Nanobody design against heat shock protein YciM

The target is heat shock protein YciM from Gammaproteobacteria, possibly just one domain of it. The site lies in the latter half of the sequence, largely on helices that offer both hydrophobic and acidic side chains.

Target: MAERLVKLGKEKHRGEIANFWCELALQQMAANDLDKAMALLRKGAAADRTSARVSIMMGRVWMEKGDYAKAVESLERVIDQDKELVGETLEMLQTCYQQLGKTDEWEVFSAPLRGGERRGDRRTDAGADP

Starting nanobody: QVQLVESGGGLVQAGGSLRLSCAASGSISSLKYYGWYRQAPGKQRDFLAVILSSGNTYYADSVKGRFTISRDNAKNTAYLQMNSLKVEDTAVYYCAAWKSLSGFRVYWGQGTQVTVSS

Computed backbone of the complex, before any changes:
């Protein structure tokens, strides 16, 4: 019991530390210092490997650096880290796949992810989707 | 270098059930995703279900509640349990698998025919 409580406290603290690194990385992104932003995000990832925020921000930095394959690698982590945030990554992933010339693969990979998002045609019985 | 072989297809009456299997072989130790898709005559391939190595699953709305995807990592096999089958489920069913999104490679099986009669 005591070990579980210490572990839970460490997990909460790790999330707060990762968020701190993300805030510093945002400042560097605003200053267009993408290398420094990435270095700060790597510290965030080391502090909390389950942080979807870190993964999304790393994906954005990789896209701004033009490394779309590494952006996809970063954004893929969100699928297991936070199912509710997967929908927010779909536009970023689509852009990456387009830039890499991988649209056929995107059609296969994106269908499962769109199911979680629901595309805005939530009325399954109405059938009036334009 | 991954091979996928589907089995379990066939003819079934509406309301019936079938279980499809997808056995993977080759360089399979890092397959993160198994998916099931189908293609009816004259239609595009449709997504049905996917299961991740974590156990997370996603389903198309059209089959949710009737179809269940599962995987047996010891046997390197994915399954699609199909219940309450309808004539509209008639199609060729395909297994897909991939290591990761950043690998940009999808492996496909040859397909198995499922025919639902009224």
């Amino acid at each position: 019991m005591a070990e579980r409580l210490v572990k839970l406290g460490k997990e909460k603290h790790r999330g707060e530390i990762a968020n701190f690194w993300c805030e510093l990385a945002l400042q560097q992104m605003a200053a267009n210092d993408l290398d420094k932003a990435m270095a700060l995000l790597r510290k965030g990832a080391a502090a909390d490997r389950t942080s979807a925020r870190v993964s999304i921000m790393m994906g954005r930095v990789w896209m701004e650096k033009g490394d779309y394959a590494k952006a996809v690698e970063s954004l893929e982590r969100v699928i297991d880290q936070d199912k509710e945030l997967v929908g927010e990554t779909l536009e970023m992933l689509q852009t990456c796949y387009q830039q890499l010339g991988k649209t056929d693969e995107w059609e296969v990979f994106s269908a499962p992810l769109r199911g979680g998002e629901r595309r805005g045609d939530r009325r399954t019985d109405a059938g009036a989707d334009p | 270098q991954v091979q996928l072989v589907e089995s379990g297809g066939g003819l079934v009456q509406a309301g019936g059930s079938l279980r499809l299997s997808c056995a993977a072989s080759g360089s399979i130790s890092s397959l993160k995703y198994y998916g099931w898709y189908r293609q009816a005559p004259g239609k595009q391939r449709d997504f049905l279900a996917v299961i991740l190595s974590s156990g997370n699953t996603y389903y198309a709305d059209s089959v949710k509640g009737r179809f269940t995807i599962s995987r047996d990592n010891a046997k390197n096999t994915a399954y699609l349990q199909m219940n309450s089958l309808k004539v509209e489920d008639t199609a060729v069913y395909y297994c897909a698998a991939w290591k990761s999104l950043s690998g940009f490679r999808v492996y496909w099986g040859q397909g198995t025919q499922v025919t639902v009669s009224s």

All structures and binding effects here are computed rather than measured, and may be mistaken. Numbering runs sequentially along each chain, not by an antibody scheme. Every change is made in the nanobody, and each trial is built on and compared with the running best, initially the starting design.

In CDR2, Leu52 packs against the target's Ile79, and Ser54 hydrogen-bonds to its Asp80. Are tryptophan in place of Leu52 and aspartate in place of Ser54 likely to reinforce the interaction? No, it is likely badly undermined. No reliable binding arrangement emerges. The large ring may crowd the helix, or the new carboxylate may repel Asp80.

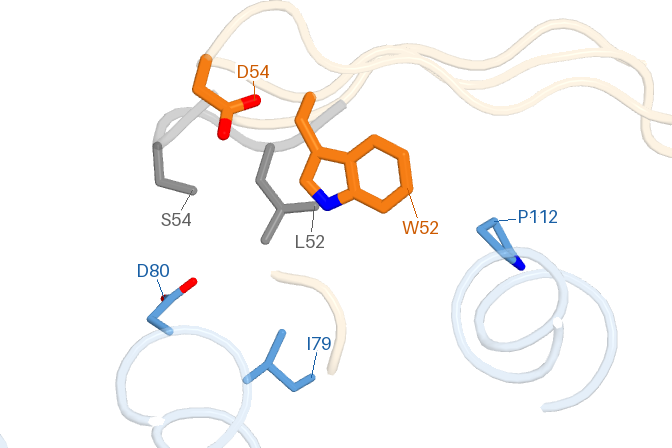
Tryptophan at 52 and aspartate at 54 with target Ile79, Asp80 and Pro112; old side chains are gray, new ones orange and target residues blue. Here and below, any dashes link polar atoms that lie close in one sampled model; the text counts only contacts that most of the models share.

In CDR3, Leu101 touches target Glu76 and Phe109, while Phe104 nestles among target Ala69, Val72, Tyr97, Leu100 and Lys102. What comes of isoleucine in place of Leu101 and leucine in place of Phe104? Predicted binding is severely impaired, with no dependable docking. Both remain hydrophobic, so shape probably matters, though either change could be responsible.

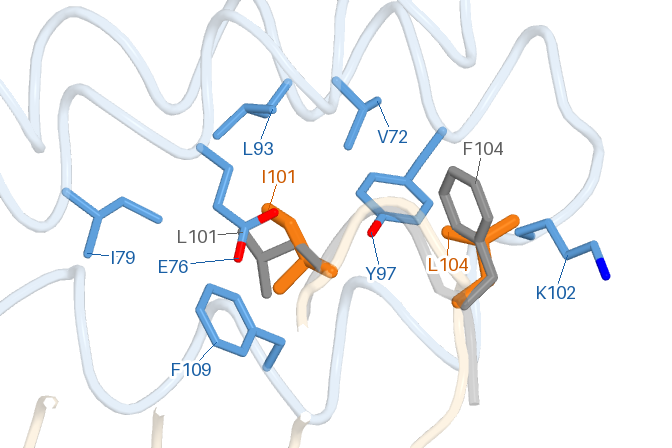
Isoleucine at 101 and leucine at 104 with target Val72, Glu76, Tyr97 and Phe109.

Leu52 meets target Ile79, and Ser102 in CDR3 rests against target Glu73. Can I put tyrosine in place of Leu52 and glycine in place of Ser102 without losing binding? No, binding likely drops sharply. The nanobody has no convincing placement, perhaps because tyrosine is too bulky or glycine loosens the loop.

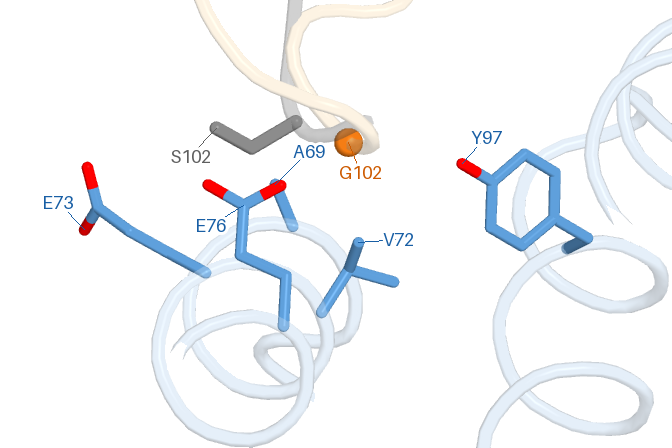
Glycine at 102 with target Glu73 and Glu76.

Leu31 in CDR1 has no lasting target contact. Leu101 packs on target Glu76 and Phe109, and its backbone hydrogen-bonds to Glu76 and Tyr97. Are proline in place of Leu31 and methionine in place of Leu101 likely to reinforce the interaction? Yes, it is likely reinforced, and both carry forward. The nanobody shifts, and Met101 keeps those contacts while adding packing on target Leu93, Tyr97 and Trp106. Its flexible chain plausibly reaches further among these hydrophobic residues, although Pro31, still without steady contact, could help indirectly.

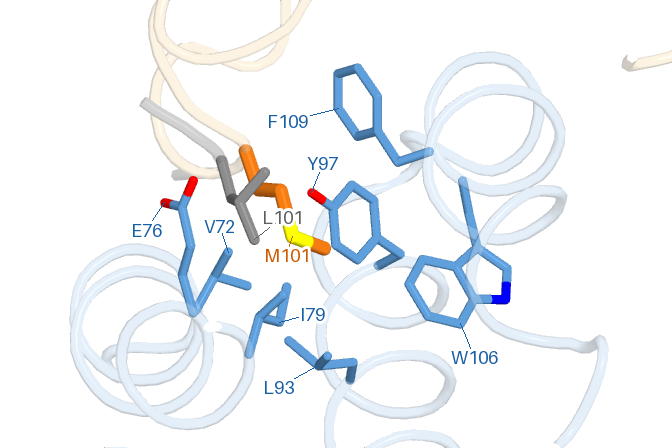
Methionine at 101 with target Leu93, Tyr97, Trp106 and Phe109.

Asn56 in CDR2 hydrogen-bonds to target Asp80, and Ser102 touches target Glu73. How does binding fare with serine in place of Asn56 and lysine in place of Ser102? It is predicted to be impaired. Lys102 forms a salt bridge with Glu73 and touches target Ala69, but the nanobody shifts, Ser56 only grazes Asp80, and Phe104 loses target Val72. Those losses may outweigh the new charge pair.

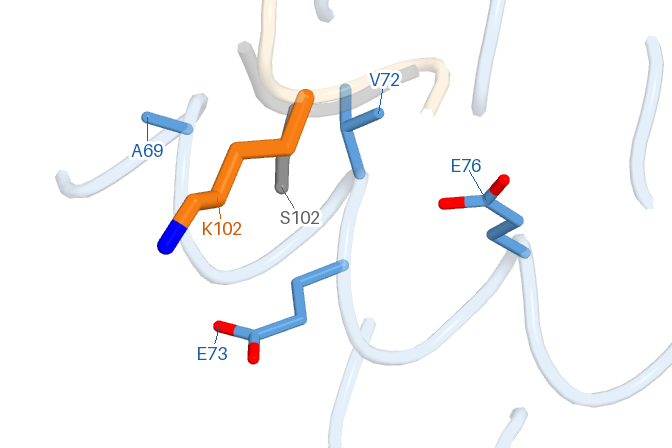
Lysine at 102 with target Ala69, Val72 and Glu73.

Ser100 in CDR3 brushes target Glu76 and Phe109, while Ser102 meets target Glu73. Is it safe to try aspartate in place of Ser100 and arginine in place of Ser102? No, binding likely falls steeply, and no trustworthy complex is modelled. Aspartate may repel Glu76, or arginine may need too much room.

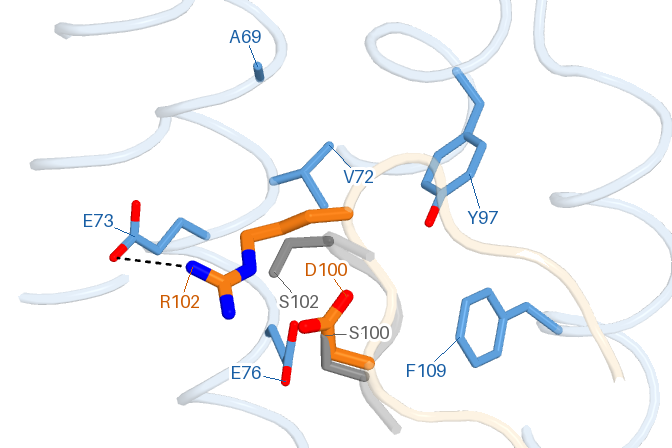
Aspartate at 100 and arginine at 102 with target Glu73, Glu76 and Phe109.

Tyr33 in CDR1 both packs against and hydrogen-bonds to target Glu76. Is alanine in place of Tyr33 likely to reinforce the interaction? No, it is likely greatly undermined, leaving the docking uncertain. This lone change removes both ring and hydroxyl, suggesting that tyrosine is an anchor.

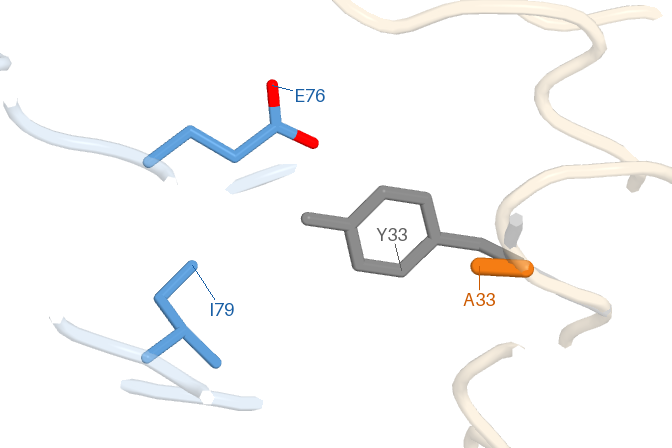
Alanine at 33, laid onto the earlier design's pose, with target Glu76 and Ile79.

Leu52 contacts target Ile79, and Asn56 bonds to target Asp80. What follows from phenylalanine in place of Leu52 and histidine in place of Asn56? Predicted binding is severely impaired, with no credible fit. Two rings may crowd this part of CDR2, but their effects cannot be separated.

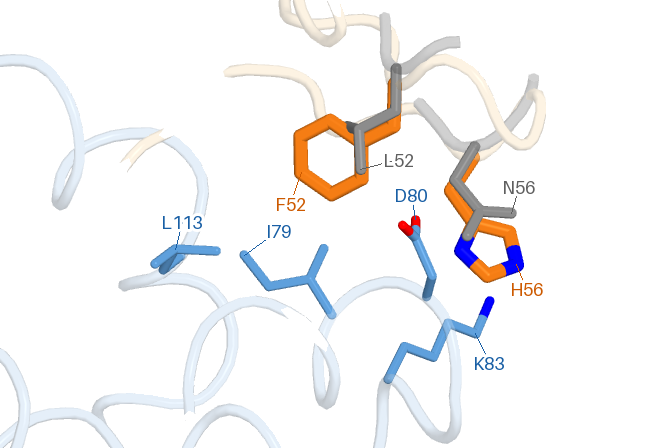
Phenylalanine at 52 and histidine at 56 with target Ile79, Asp80 and Lys83.

Tyr34 in CDR1 makes no steady target contact, whereas Asn56 has its hydrogen bond to target Asp80. Can I use methionine in place of Tyr34 and isoleucine in place of Asn56 without losing binding? Yes, binding should improve, and both join the running best. Ile56 gives up the hydrogen bond and packs against target Lys83, whose long carbon chain may suit a hydrophobic neighbour. Met34 makes no regular contact, but could act through the nanobody's own structure.

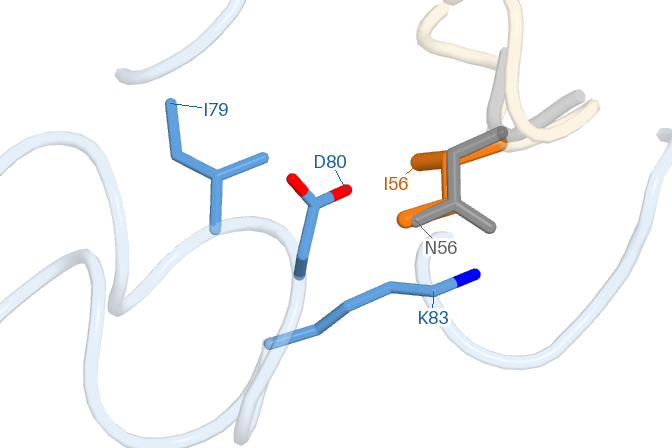
Isoleucine at 56 with target Ile79, Asp80 and Lys83.

Gly103 in CDR3 has no persistent target contact. Is aspartate in place of Gly103 likely to reinforce the interaction? No, it is likely left about as is, and glycine stays. Aspartate finds no partner either, which probably explains the indifference.

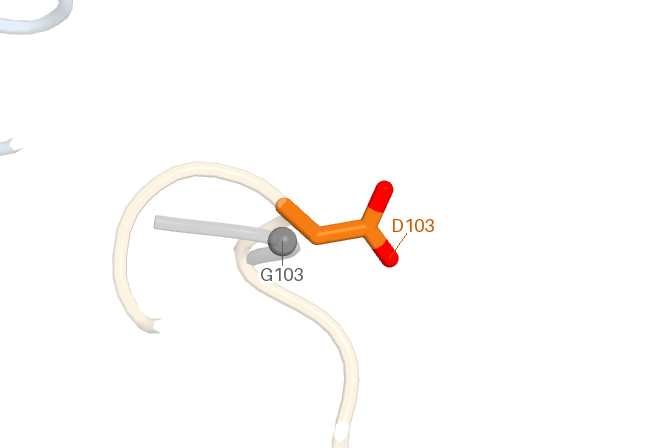
Aspartate at 103, with no target residue close enough to draw.

Tyr59 in CDR2 skims target Gly115, while Phe104 occupies its niche by target Val72 and Tyr97. What happens with leucine in place of Tyr59 and valine in place of Phe104? Predicted binding is severely impaired. Leu59 just reaches target Gly116. Val104 keeps target Lys102 and gains Phe109, but loses Ala69, Val72, Tyr97 and Leu100. Met101 also stops packing on Tyr97. Despite new contacts from the nanobody's Tyr33 and Thr57, the underfilled niche is a likely cause, though Leu59 may contribute.

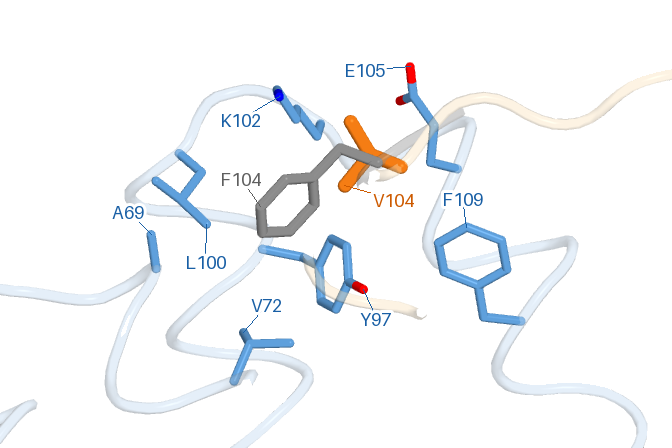
Valine at 104 with target Ala69, Val72, Tyr97, Leu100, Lys102 and Phe109.

Thr57 in CDR2 has no stable target contact in the running best. Can I put glutamate in place of Thr57 without losing binding? Yes, binding should improve, and the change is kept. Glu57 packs on target Arg119, and their backbones hydrogen-bond. The nanobody's Tyr59 gains a backbone bond with target Glu117, and Ile56 packs on target Asp80 and Arg118. CDR2 thus appears to pair with a target strand. An acidic residue may suit this arginine-rich stretch, although no salt bridge is seen from Glu57.

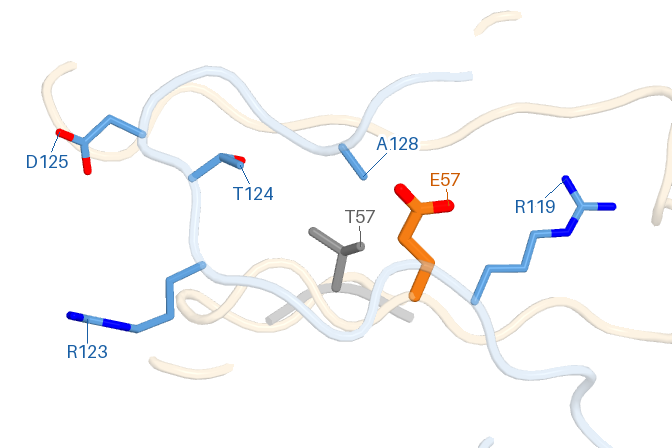
Glutamate at 57 with target Arg119 and Arg123.

Arg105 in CDR3 makes only glancing contact with target Phe109. Is tryptophan in place of Arg105 likely to reinforce the interaction? No, it is likely little altered, so arginine remains. The ring merely brushes target Glu105 and Phe109, probably burying too little surface to matter.

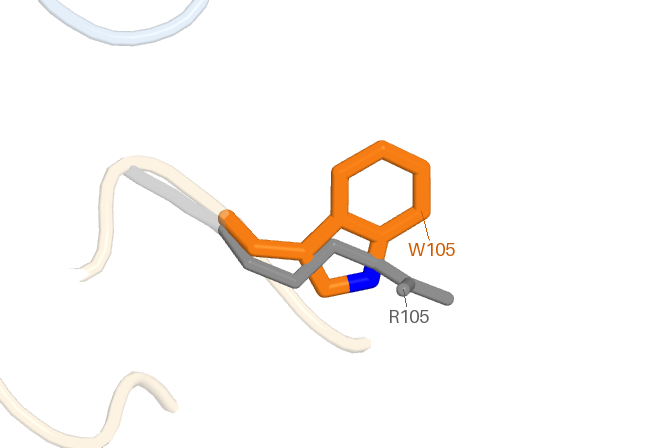
Tryptophan at 105, with no target residue near enough to show.

Glu57 lies along target Arg119, and Met101 packs on target Glu76, Leu93, Trp106 and Phe109. How does binding respond to threonine in place of Glu57 and leucine in place of Met101? It is predicted to be impaired. Thr57 retains the backbone pairing, so that bond does not require glutamate. However, Leu101 misses Leu93 and Trp106, Ile56 leaves target Asp80, and the nanobody's Tyr58 loses a hydrogen bond to target Arg118. Either reversal could account for the decline.

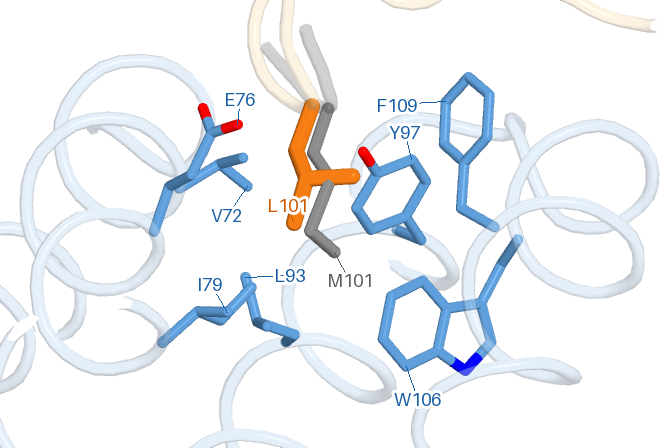
Leucine at 101 with target Glu76, Leu93, Trp106 and Phe109.

Leu52 now only grazes target Ile79 and Asp80, while Ser54 still bonds to Asp80. Is it safe to try glutamate in place of Leu52 and glycine in place of Ser54? No, binding likely drops. Glu52 brings negative charge close to Asp80, and Gly54 loses the hydrogen bond. The nanobody's Lys32 and Tyr33 let go of target Glu76, though Ser102 gains bonds to it. Repulsion and lost bonds may both contribute.

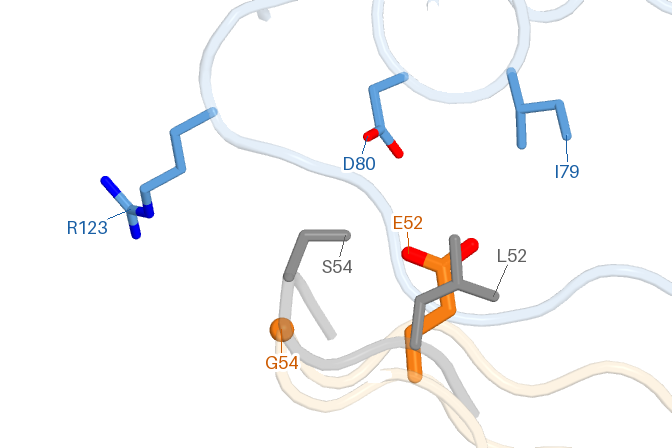
Glutamate at 52 and glycine at 54 with target Ile79 and Asp80.

Ile56 packs on target Asp80 and Arg118, and Met101 reaches target Leu93 and Trp106. Are serine in place of Ile56 and leucine in place of Met101 likely to reinforce the interaction? No, it is likely badly undermined. Ser56 holds no steady contact, Leu101 again falls short of Leu93 and Trp106, and Tyr59 loses its backbone bond with target Glu117. Thinner packing in both loops probably explains the fall.

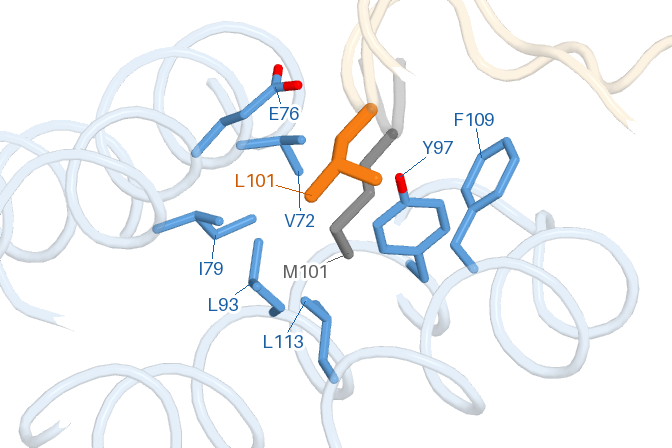
Leucine at 101 with target Glu76, Leu93 and Phe109.

Leu52 remains in light contact with target Ile79 and Asp80. What does tyrosine in place of Leu52 do on its own? Predicted binding is impaired, even though the ring packs on Ile79. The contacts do not explain this, but the other aromatic trials at 52 are consistent with limited room.

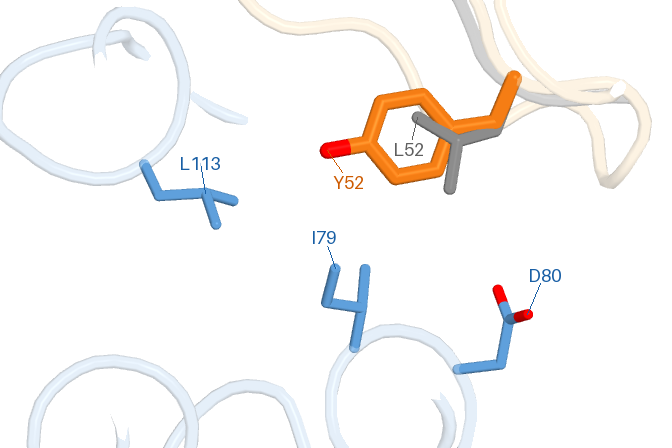
Tyrosine at 52 with target Ile79, Asp80 and Leu113.

The best design overall carries Pro31, Met34, Ile56, Glu57 and Met101. It is predicted to bind far better than the start, with a confidently modelled interface.

Final nanobody: QVQLVESGGGLVQAGGSLRLSCAASGSISSPKYMGWYRQAPGKQRDFLAVILSSGIEYYADSVKGRFTISRDNAKNTAYLQMNSLKVEDTAVYYCAAWKSMSGFRVYWGQGTQVTVSS

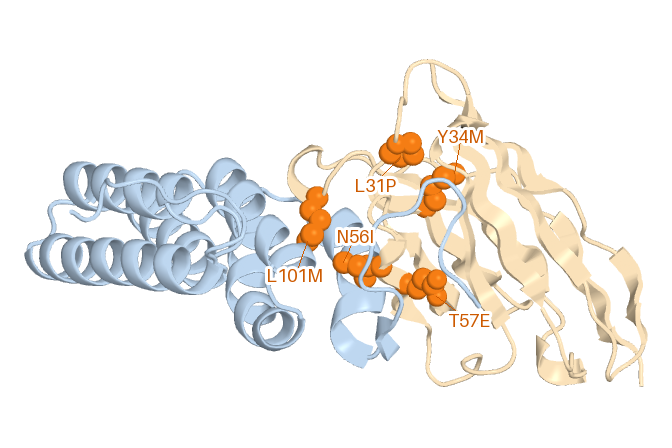
The final complex, with the target pale blue, the nanobody pale orange and side chains that differ from the start as orange spheres.

On this target's hydrophobic helical surface, the predictions favor a long, flexible side chain at nanobody position 101 and a full aromatic ring at 104, as methionine and phenylalanine provide. The nanobody's Tyr37, Phe47, Val50, Trp98, Val106 and Trp108, all untested, cover the target's patch from Val108 to Pro112.

At the target's acidic Glu76 and Asp80, the predictions favor keeping the nanobody's Tyr33 and Ser54 for hydrogen bonds, alongside the salt bridges of its untested Lys32. Toward the target's strand from Glu117 to Arg119, they favor hydrophobic isoleucine at 56 and glutamate at 57, with Tyr58 packing alongside and Tyr59 pairing through its backbone.

The predictions lean against aromatic rings at 52, acidic residues near target Glu76 or Asp80, smaller side chains at 33, 56 or 104, and replacing Ser102, although much of that evidence comes from paired changes. The changes tried at 103 and 105 offer no predicted gain.